Researcher: The target is the bacterial Cyn operon transcriptional activator: MRVNLDVLLILDALDKHGSFAAAAESLFKTPAALSYMVQKLENDLNIKLLDRSGHRAKFTDTGRIVLEKGRMVLSAAKDLESQALRSTSGWEKTLTIALDGSFPFHLLLPLMNEFYALGQQTTLNFTHHTLAGAWEELTHNGAHIILGAIKRAAHLL

The starting minibinder is: MKVKKEIKNPKEIKNPGLKKLVDMLTPLLEELVKDTEYGFDAVFGFIDKDDEEPNVYTFIFEDDD

A model of the two together, with the target as the first chain:
């Protein structure tokens, strides 16, 4: 395969940082190494990704297409690594907590800080519903959590 | 005054992030229910990815009368 992840990372860094020097610094490489890898891909595919005719290199129309599709490939590769690490560590990517609107959310803030401090990179996502709506989210969305506060004097039936 | 924890459909939690979160939520909700100023019970439910039914933890404020 003539396209590789390293050259896609280079194209992404060039767009984000706006210069070979800044992109190279972010990737712990030299500007010459980046330029060589971009040129190699251009030659292998017989295309121009960068227009170098001005004082700053710019993405060509083809270069923009390759960058856009390349970001999708990088995202898939990152997801692959995350899933492999999850099967090693076992922690979920996201846990969604559906809250009843009466639940005092501020009480969760210390818990959230403690959870994130564990460094397992699981994201807590919060949604707000009526209690009935929260139950509906739980039954339709898999490994989710609901939190509800019910007045003591009320029966749950 | 006591806090009563009621568990419907107790199952071993397989997903480690969910297990840790449930373990952290349990004492938080127990303390919340003990605060009589609020005067409410707390309920949380969760479903592990492999479960067909939710696991429900109900924390209720128990009186002896």

Modeller: None of these binders has been made or assayed; all structures and outcomes are predictions.

Researcher: The first design changes the binder's L to R at position 21, L to V at 25 and K to R at 49. What happens?

Modeller: L21 sits against target L95, I97, F115 and I145, and L25 against target L111, I145 and L147; K49 has no stable partner. The design is predicted to bind far worse and cannot be placed reliably. Burying a charge at 21 is one possible cause.

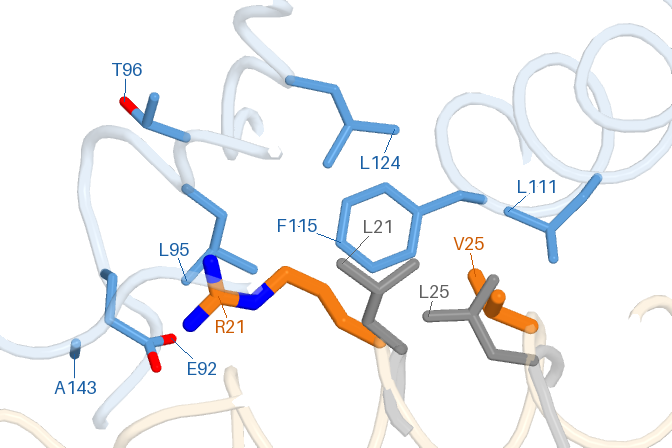
L to R at 21 and L to V at 25, overlaid on the earlier pose near target L95 and L111, with old side chains gray, new ones orange and target residues blue. Throughout, dashed lines are the polar contacts of just the one model drawn; the text follows the consensus of the predictions, so the two can differ.

Researcher: And just L to K at position 21, in that same hydrophobic pocket?

Modeller: It scores far below the start, again without a dependable pose. The pocket apparently cannot accommodate a positive charge.

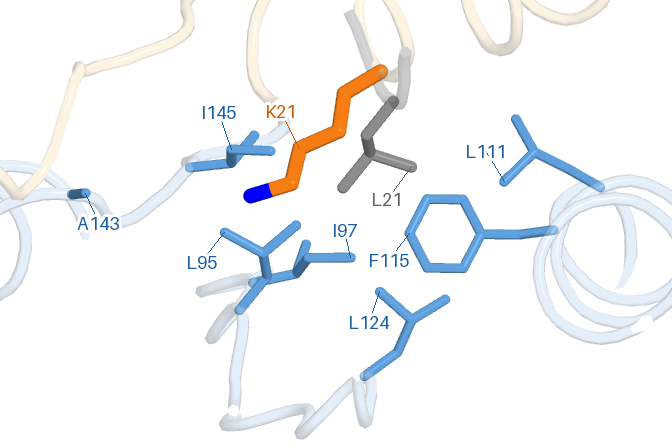
L to K at 21, overlaid on the earlier pose near target L95, I97 and F115.

Researcher: What about G to R at position 17, K to L at 20, M to V at 24 and F to D at 61?

Modeller: G17's backbone hydrogen-bonds to target E92. K20 and M24 cover a target patch including W91, L111 and F115, while F61 touches target R152. The modelled interface deteriorates. R17 reaches target W91 and D61 forms a salt bridge with R152, but the backbone bonds to E92 disappear, L20 leaves W91 and V24 leaves F115. Those losses may outweigh the gains.

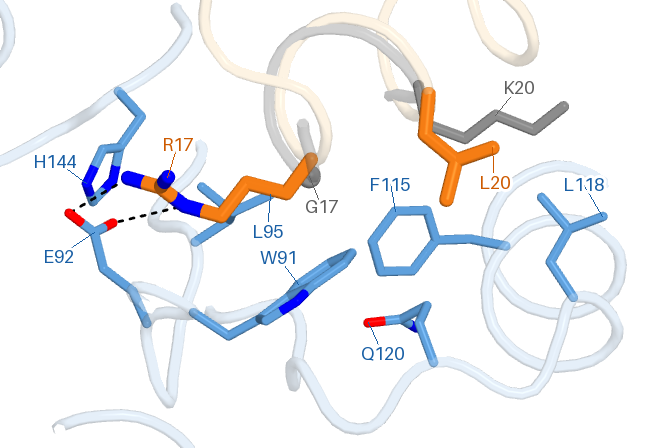
G to R at 17 and K to L at 20, near target W91, E92 and F115.

Researcher: Next is N to L at position 15, P to N at 16 and L to W at 21.

Modeller: N15 touches target E92, P16 touches target W91, and L21 occupies the pocket. This scores level with the start, which remains the current lead. N16 hydrogen-bonds to target G90, and W21 extends to target L124 and F126, suggesting room for a larger hydrophobic group.

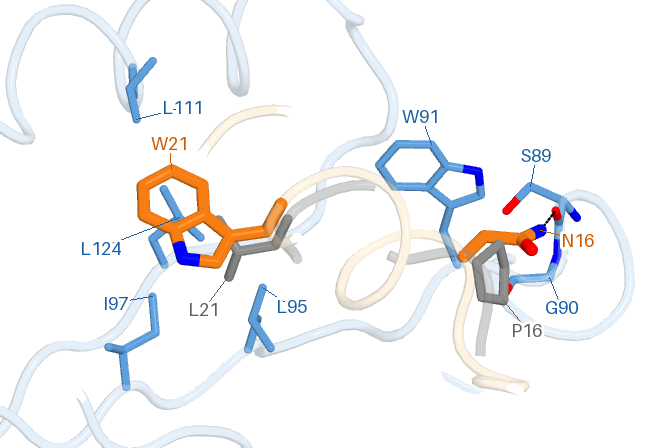
L to W at 21 and P to N at 16, near target G90, W91 and L124.

Researcher: Does D to V at position 41 matter?

Modeller: D41 makes a salt bridge with target R152 and a backbone bond with target I150. Predicted binding hardly changes. The pose shifts and V41 pairs with target G148 instead, so rearranged contacts may offset the missing bridge.

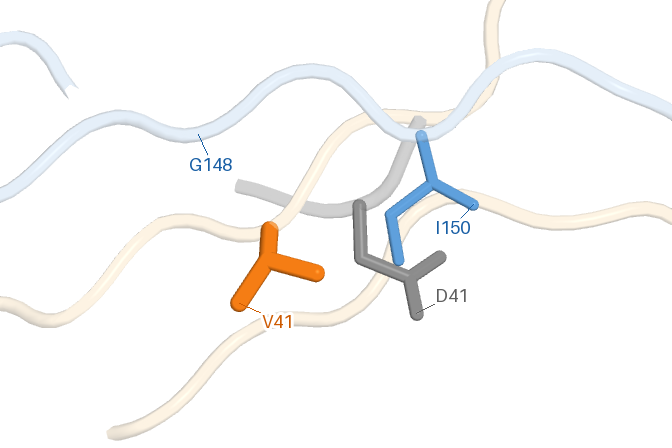
D to V at 41 near target G148 and I150, with the old binder overlaid on the new pose.

Researcher: And its neighbour, A to I at position 42?

Modeller: A42 only grazes target G148. The modelled interface improves, making this the current lead. I42 reaches target F103, probably burying an aromatic surface that alanine is too short to cover.

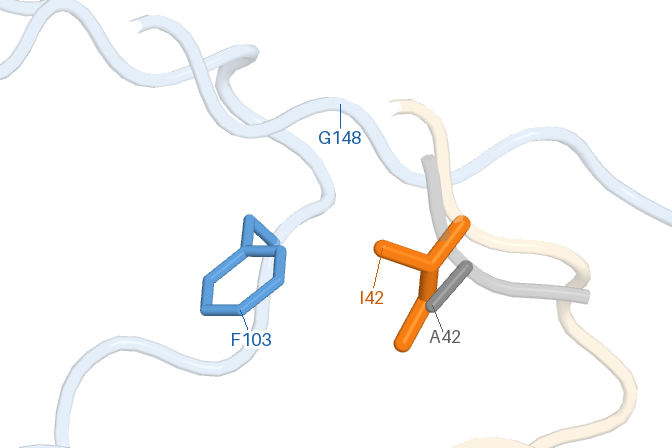
A to I at 42, near target F103 and G148.

Researcher: What follows from Y to L at position 38, F to I at 40 and K to E at 49?

Modeller: Y38 touches target L107, F40 rests on target A149 and K151, and K49 lies near the similarly charged target R86. This is predicted to bind better and becomes the current lead. L38 retains L107, I40 adds target P104, and E49 bonds with target R86 and Q83, though near acidic target D79. Either shape or charge could contribute.

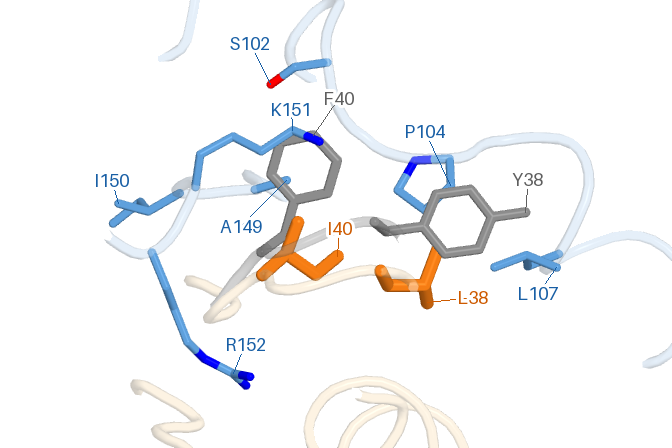
F to I at 40 and Y to L at 38, near target P104, L107 and A149.

Researcher: Now L to M at position 25, I to L at 40, F to L at 46 and E to H at 49?

Modeller: Their target partners include L111, P104, I145 and R86, respectively. The design scores below the current lead. M25 gains contacts and L40 preserves them, but L46 only skims the target and H49 lacks the salt bridge. Looser packing at 46 may contribute.

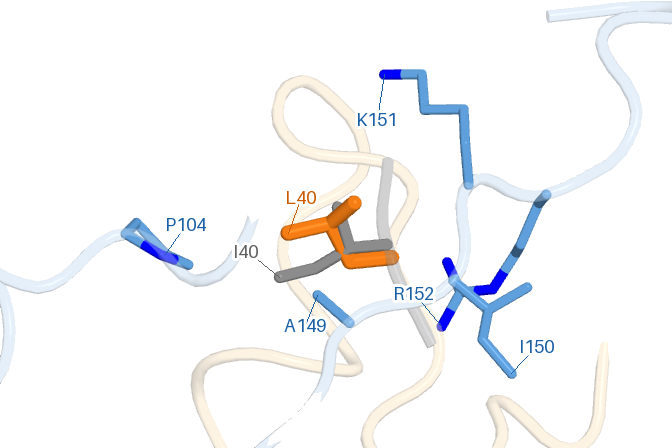
I to L at 40, near target P104, A149 and K151.

Researcher: How about F to M at position 44 and I to M at 47?

Modeller: F44 lies against target I145 and L147; I47 touches target L138 and pairs with the backbone of target H144. The design scores above the current lead and replaces it. Both methionines keep the same partners, so the contacts leave the gain unexplained.

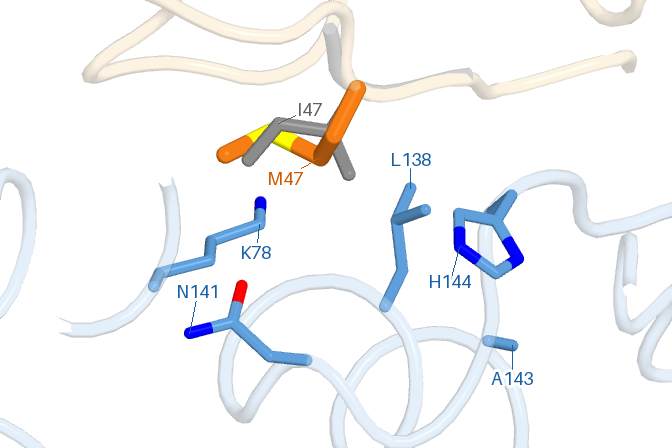
I to M at 47, near target L138 and H144.

Researcher: Then M back to F at position 44, with G to K at 45?

Modeller: M44 covers target I145 and L147, while G45 pairs with the backbone of target I146. The modelled interface deteriorates sharply. Those contacts survive, but K45 meets target W135, which binder V56 loses, and binder P54 leaves target L138. Lysine may crowd a space that glycine leaves open.

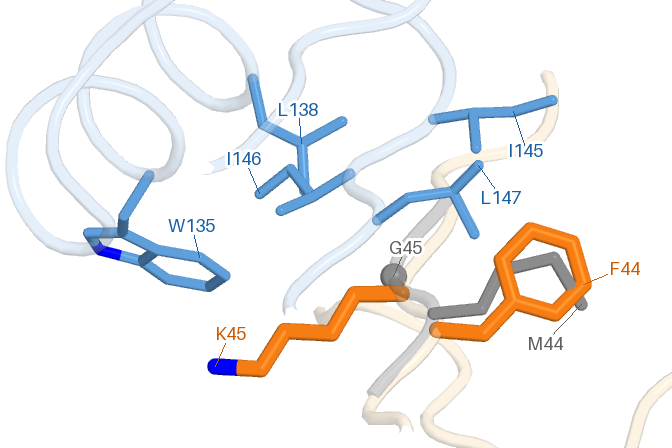
G to K at 45 and M to F at 44, near target W135, I146 and L147.

Researcher: What does I to D at position 42 do?

Modeller: I42 rests against target F103. The design is predicted to bind far worse. D42 meets target W135 instead, and binder V33 and G39 lose backbone bonds to target R152. A carboxylate probably suits the nonpolar F103 patch poorly.

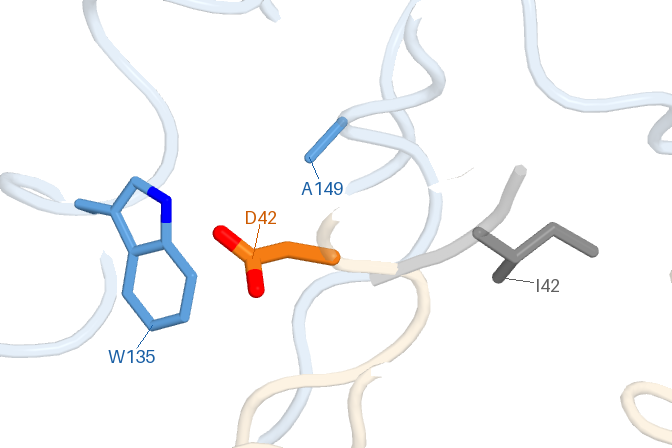
I to D at 42 near target W135 and A149, with the old binder overlaid on the new pose.

Researcher: And V to F at position 22, G to D at 39 and E to K at 49?

Modeller: V22 brushes target I145, G39 bonds to the backbone of target R152, and E49 pairs with target R86. This scores below the current lead. D39 adds a salt bridge to R152, while F22 and K49 find no lasting partners. Losing glycine's flexibility might matter, but no substitution is isolated here.

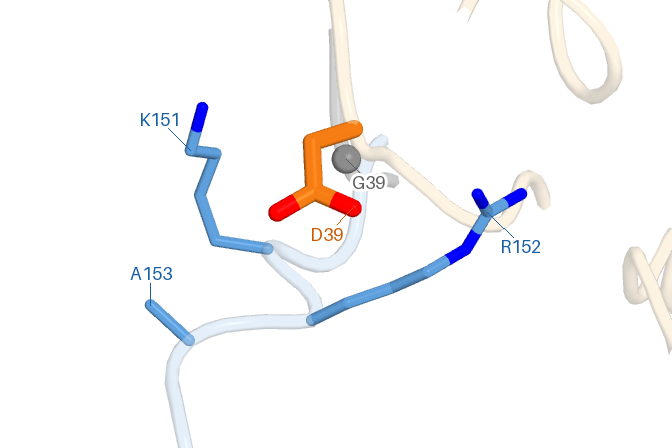
G to D at 39, near target K151 and R152.

Researcher: What of K to M at position 34, I to M at 40, and D to N at both 41 and 65?

Modeller: I40 touches target P104, A149 and K151, and D41 bridges to target R152; the others lack consistent contacts. The design scores about the same. M40 keeps P104 but loses the other packing, and N41 hydrogen-bonds to R152, again suggesting that the bridge is dispensable.

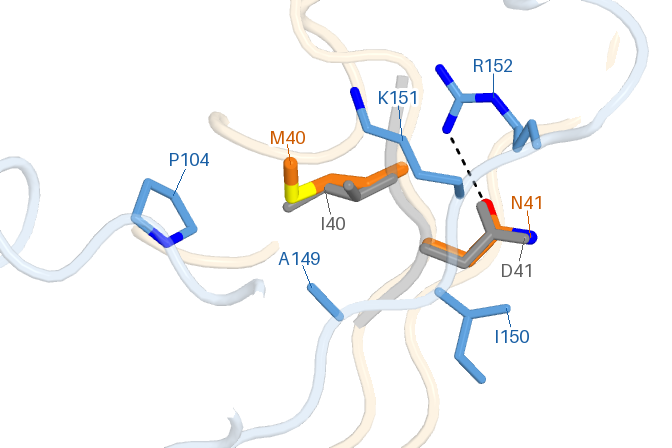
I to M at 40 and D to N at 41, near target P104 and R152.

Researcher: Next, I to F at position 40 and G to I at 45?

Modeller: I40 occupies that P104 patch, and G45 makes its backbone bond to target I146. The modelled interface deteriorates. F40 loses target K151, while binder I45 contacts target W135 and L138. As with lysine there, binder V56 loses W135, which suggests crowding.

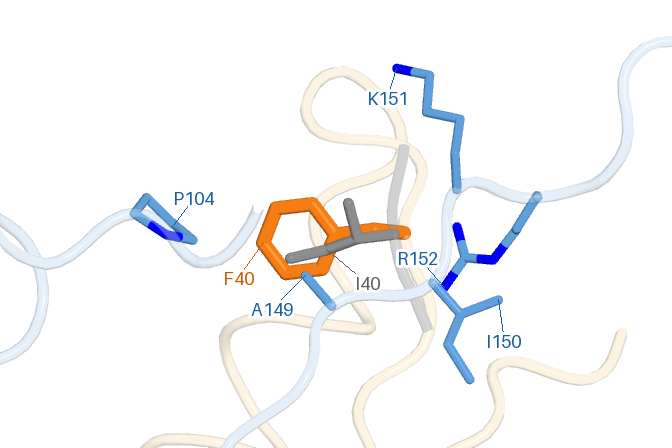
I to F at 40, near target P104, A149 and K151.

Researcher: How do K to L at position 20, L to F at 32 and D to W at 41 fare?

Modeller: K20 touches target W91, F115 and L118, L32 touches target L107, and D41 bridges to target R152. The design is predicted to bind worse. L20 keeps its partners, F32 adds target P104, and W41 leans on R152. Binder L38 and I40 lose L107 and P104 respectively, perhaps displaced by the added bulk.

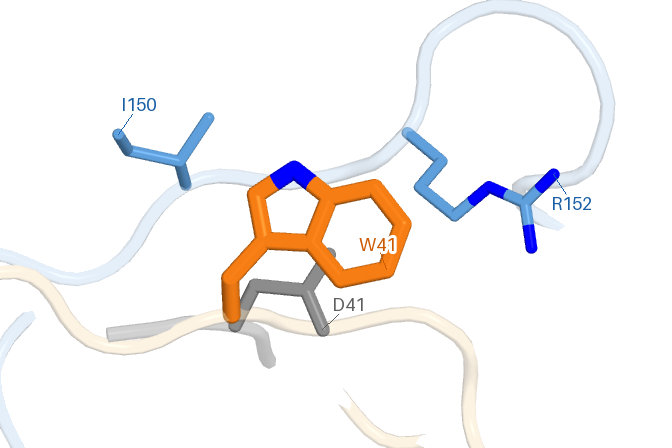
D to W at 41, near target I150 and R152.

Researcher: What about E to K at position 49 alone?

Modeller: E49 bonds with target Q83 and R86, close to target D79. Predicted binding is essentially unchanged, although K49 merely grazes Q83. Relieving repulsion from D79 may balance the lost bridge, and the earlier outcomes involving this swap probably owe more to the accompanying substitutions.

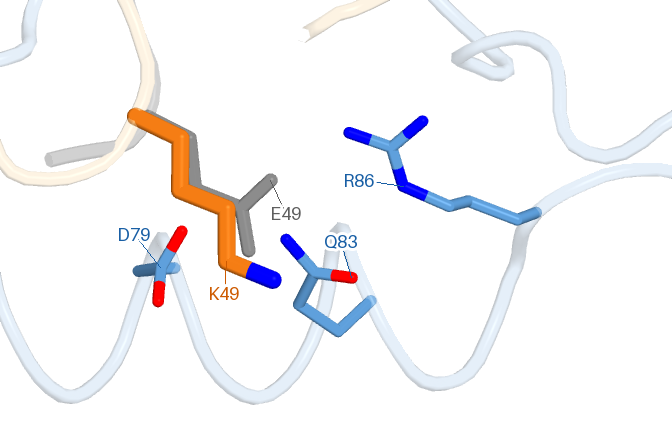
E to K at 49, near target D79, Q83 and R86.

Researcher: And N to Q at position 15, V to I at 43, N to T at 55 and F to L at 61?

Modeller: N15 contacts target R86 and E92, V43 pairs with target G148, and F61 touches target R152; N55 has no regular partner. The modelled interface improves, and this becomes the current lead. Q15 hydrogen-bonds to E92, I43 adds target W135, L61 retains R152 and T55 stays free. The new bond and packing may both help.

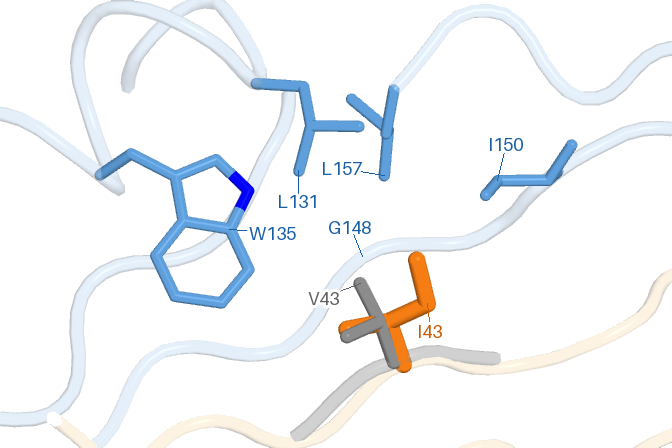
V to I at 43, near target W135 and G148.

Researcher: Does L to I at position 32 change anything?

Modeller: L32 lies against target L107. The design scores level with the current lead, which stays. I32 keeps that contact, so either isomer seems to fit.

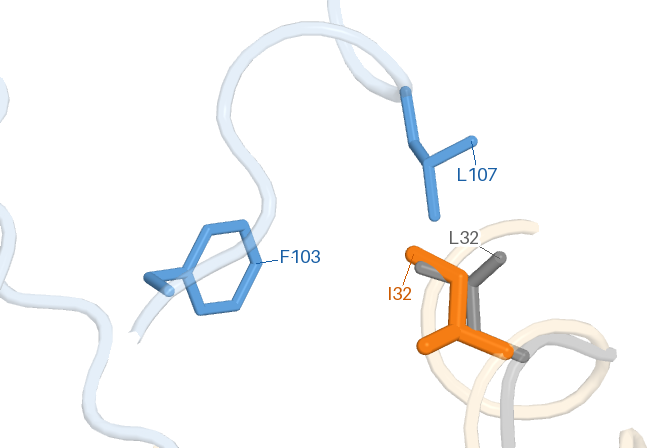
L to I at 32, near target F103 and L107.

Researcher: Which design is best overall?

Modeller: The one carrying Q15, L38, I40, I42, I43, M44, M47, E49, T55 and L61, predicted to bind far better than the start: MKVKKEIKNPKEIKQPGLKKLVDMLTPLLEELVKDTELGIDIIMGFMDEDDEEPTVYTFILEDDD

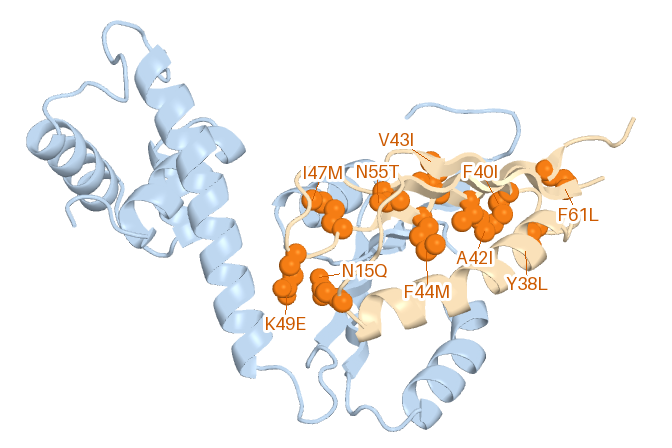
The final complex, with the target pale blue, the binder pale orange and side chains that differ from the start as orange spheres.

Researcher: What does this target want from a binder?

Modeller: The predictions favor a hydrophobic helix face beside a strand that pairs with the target's backbone from H144 to I150. On the helix, binder position 21 needs a nonpolar side chain, supported by 24, 25, 29 and 32, while the backbone at 17 and 18 bonds to target E92.

On the strand, isoleucine at 42 against target F103 is the clearest single gain. Leucine at 38, isoleucines at 40 and 43, and methionines at 44 and 47 are favored within their combinations. Glycine at 45 and phenylalanine at 46 seem worth keeping, whereas the salt bridges from 41 and 49 appear optional. The predictions argue against positive charge at 21, negative charge at 42 and, less certainly, bulk at 45.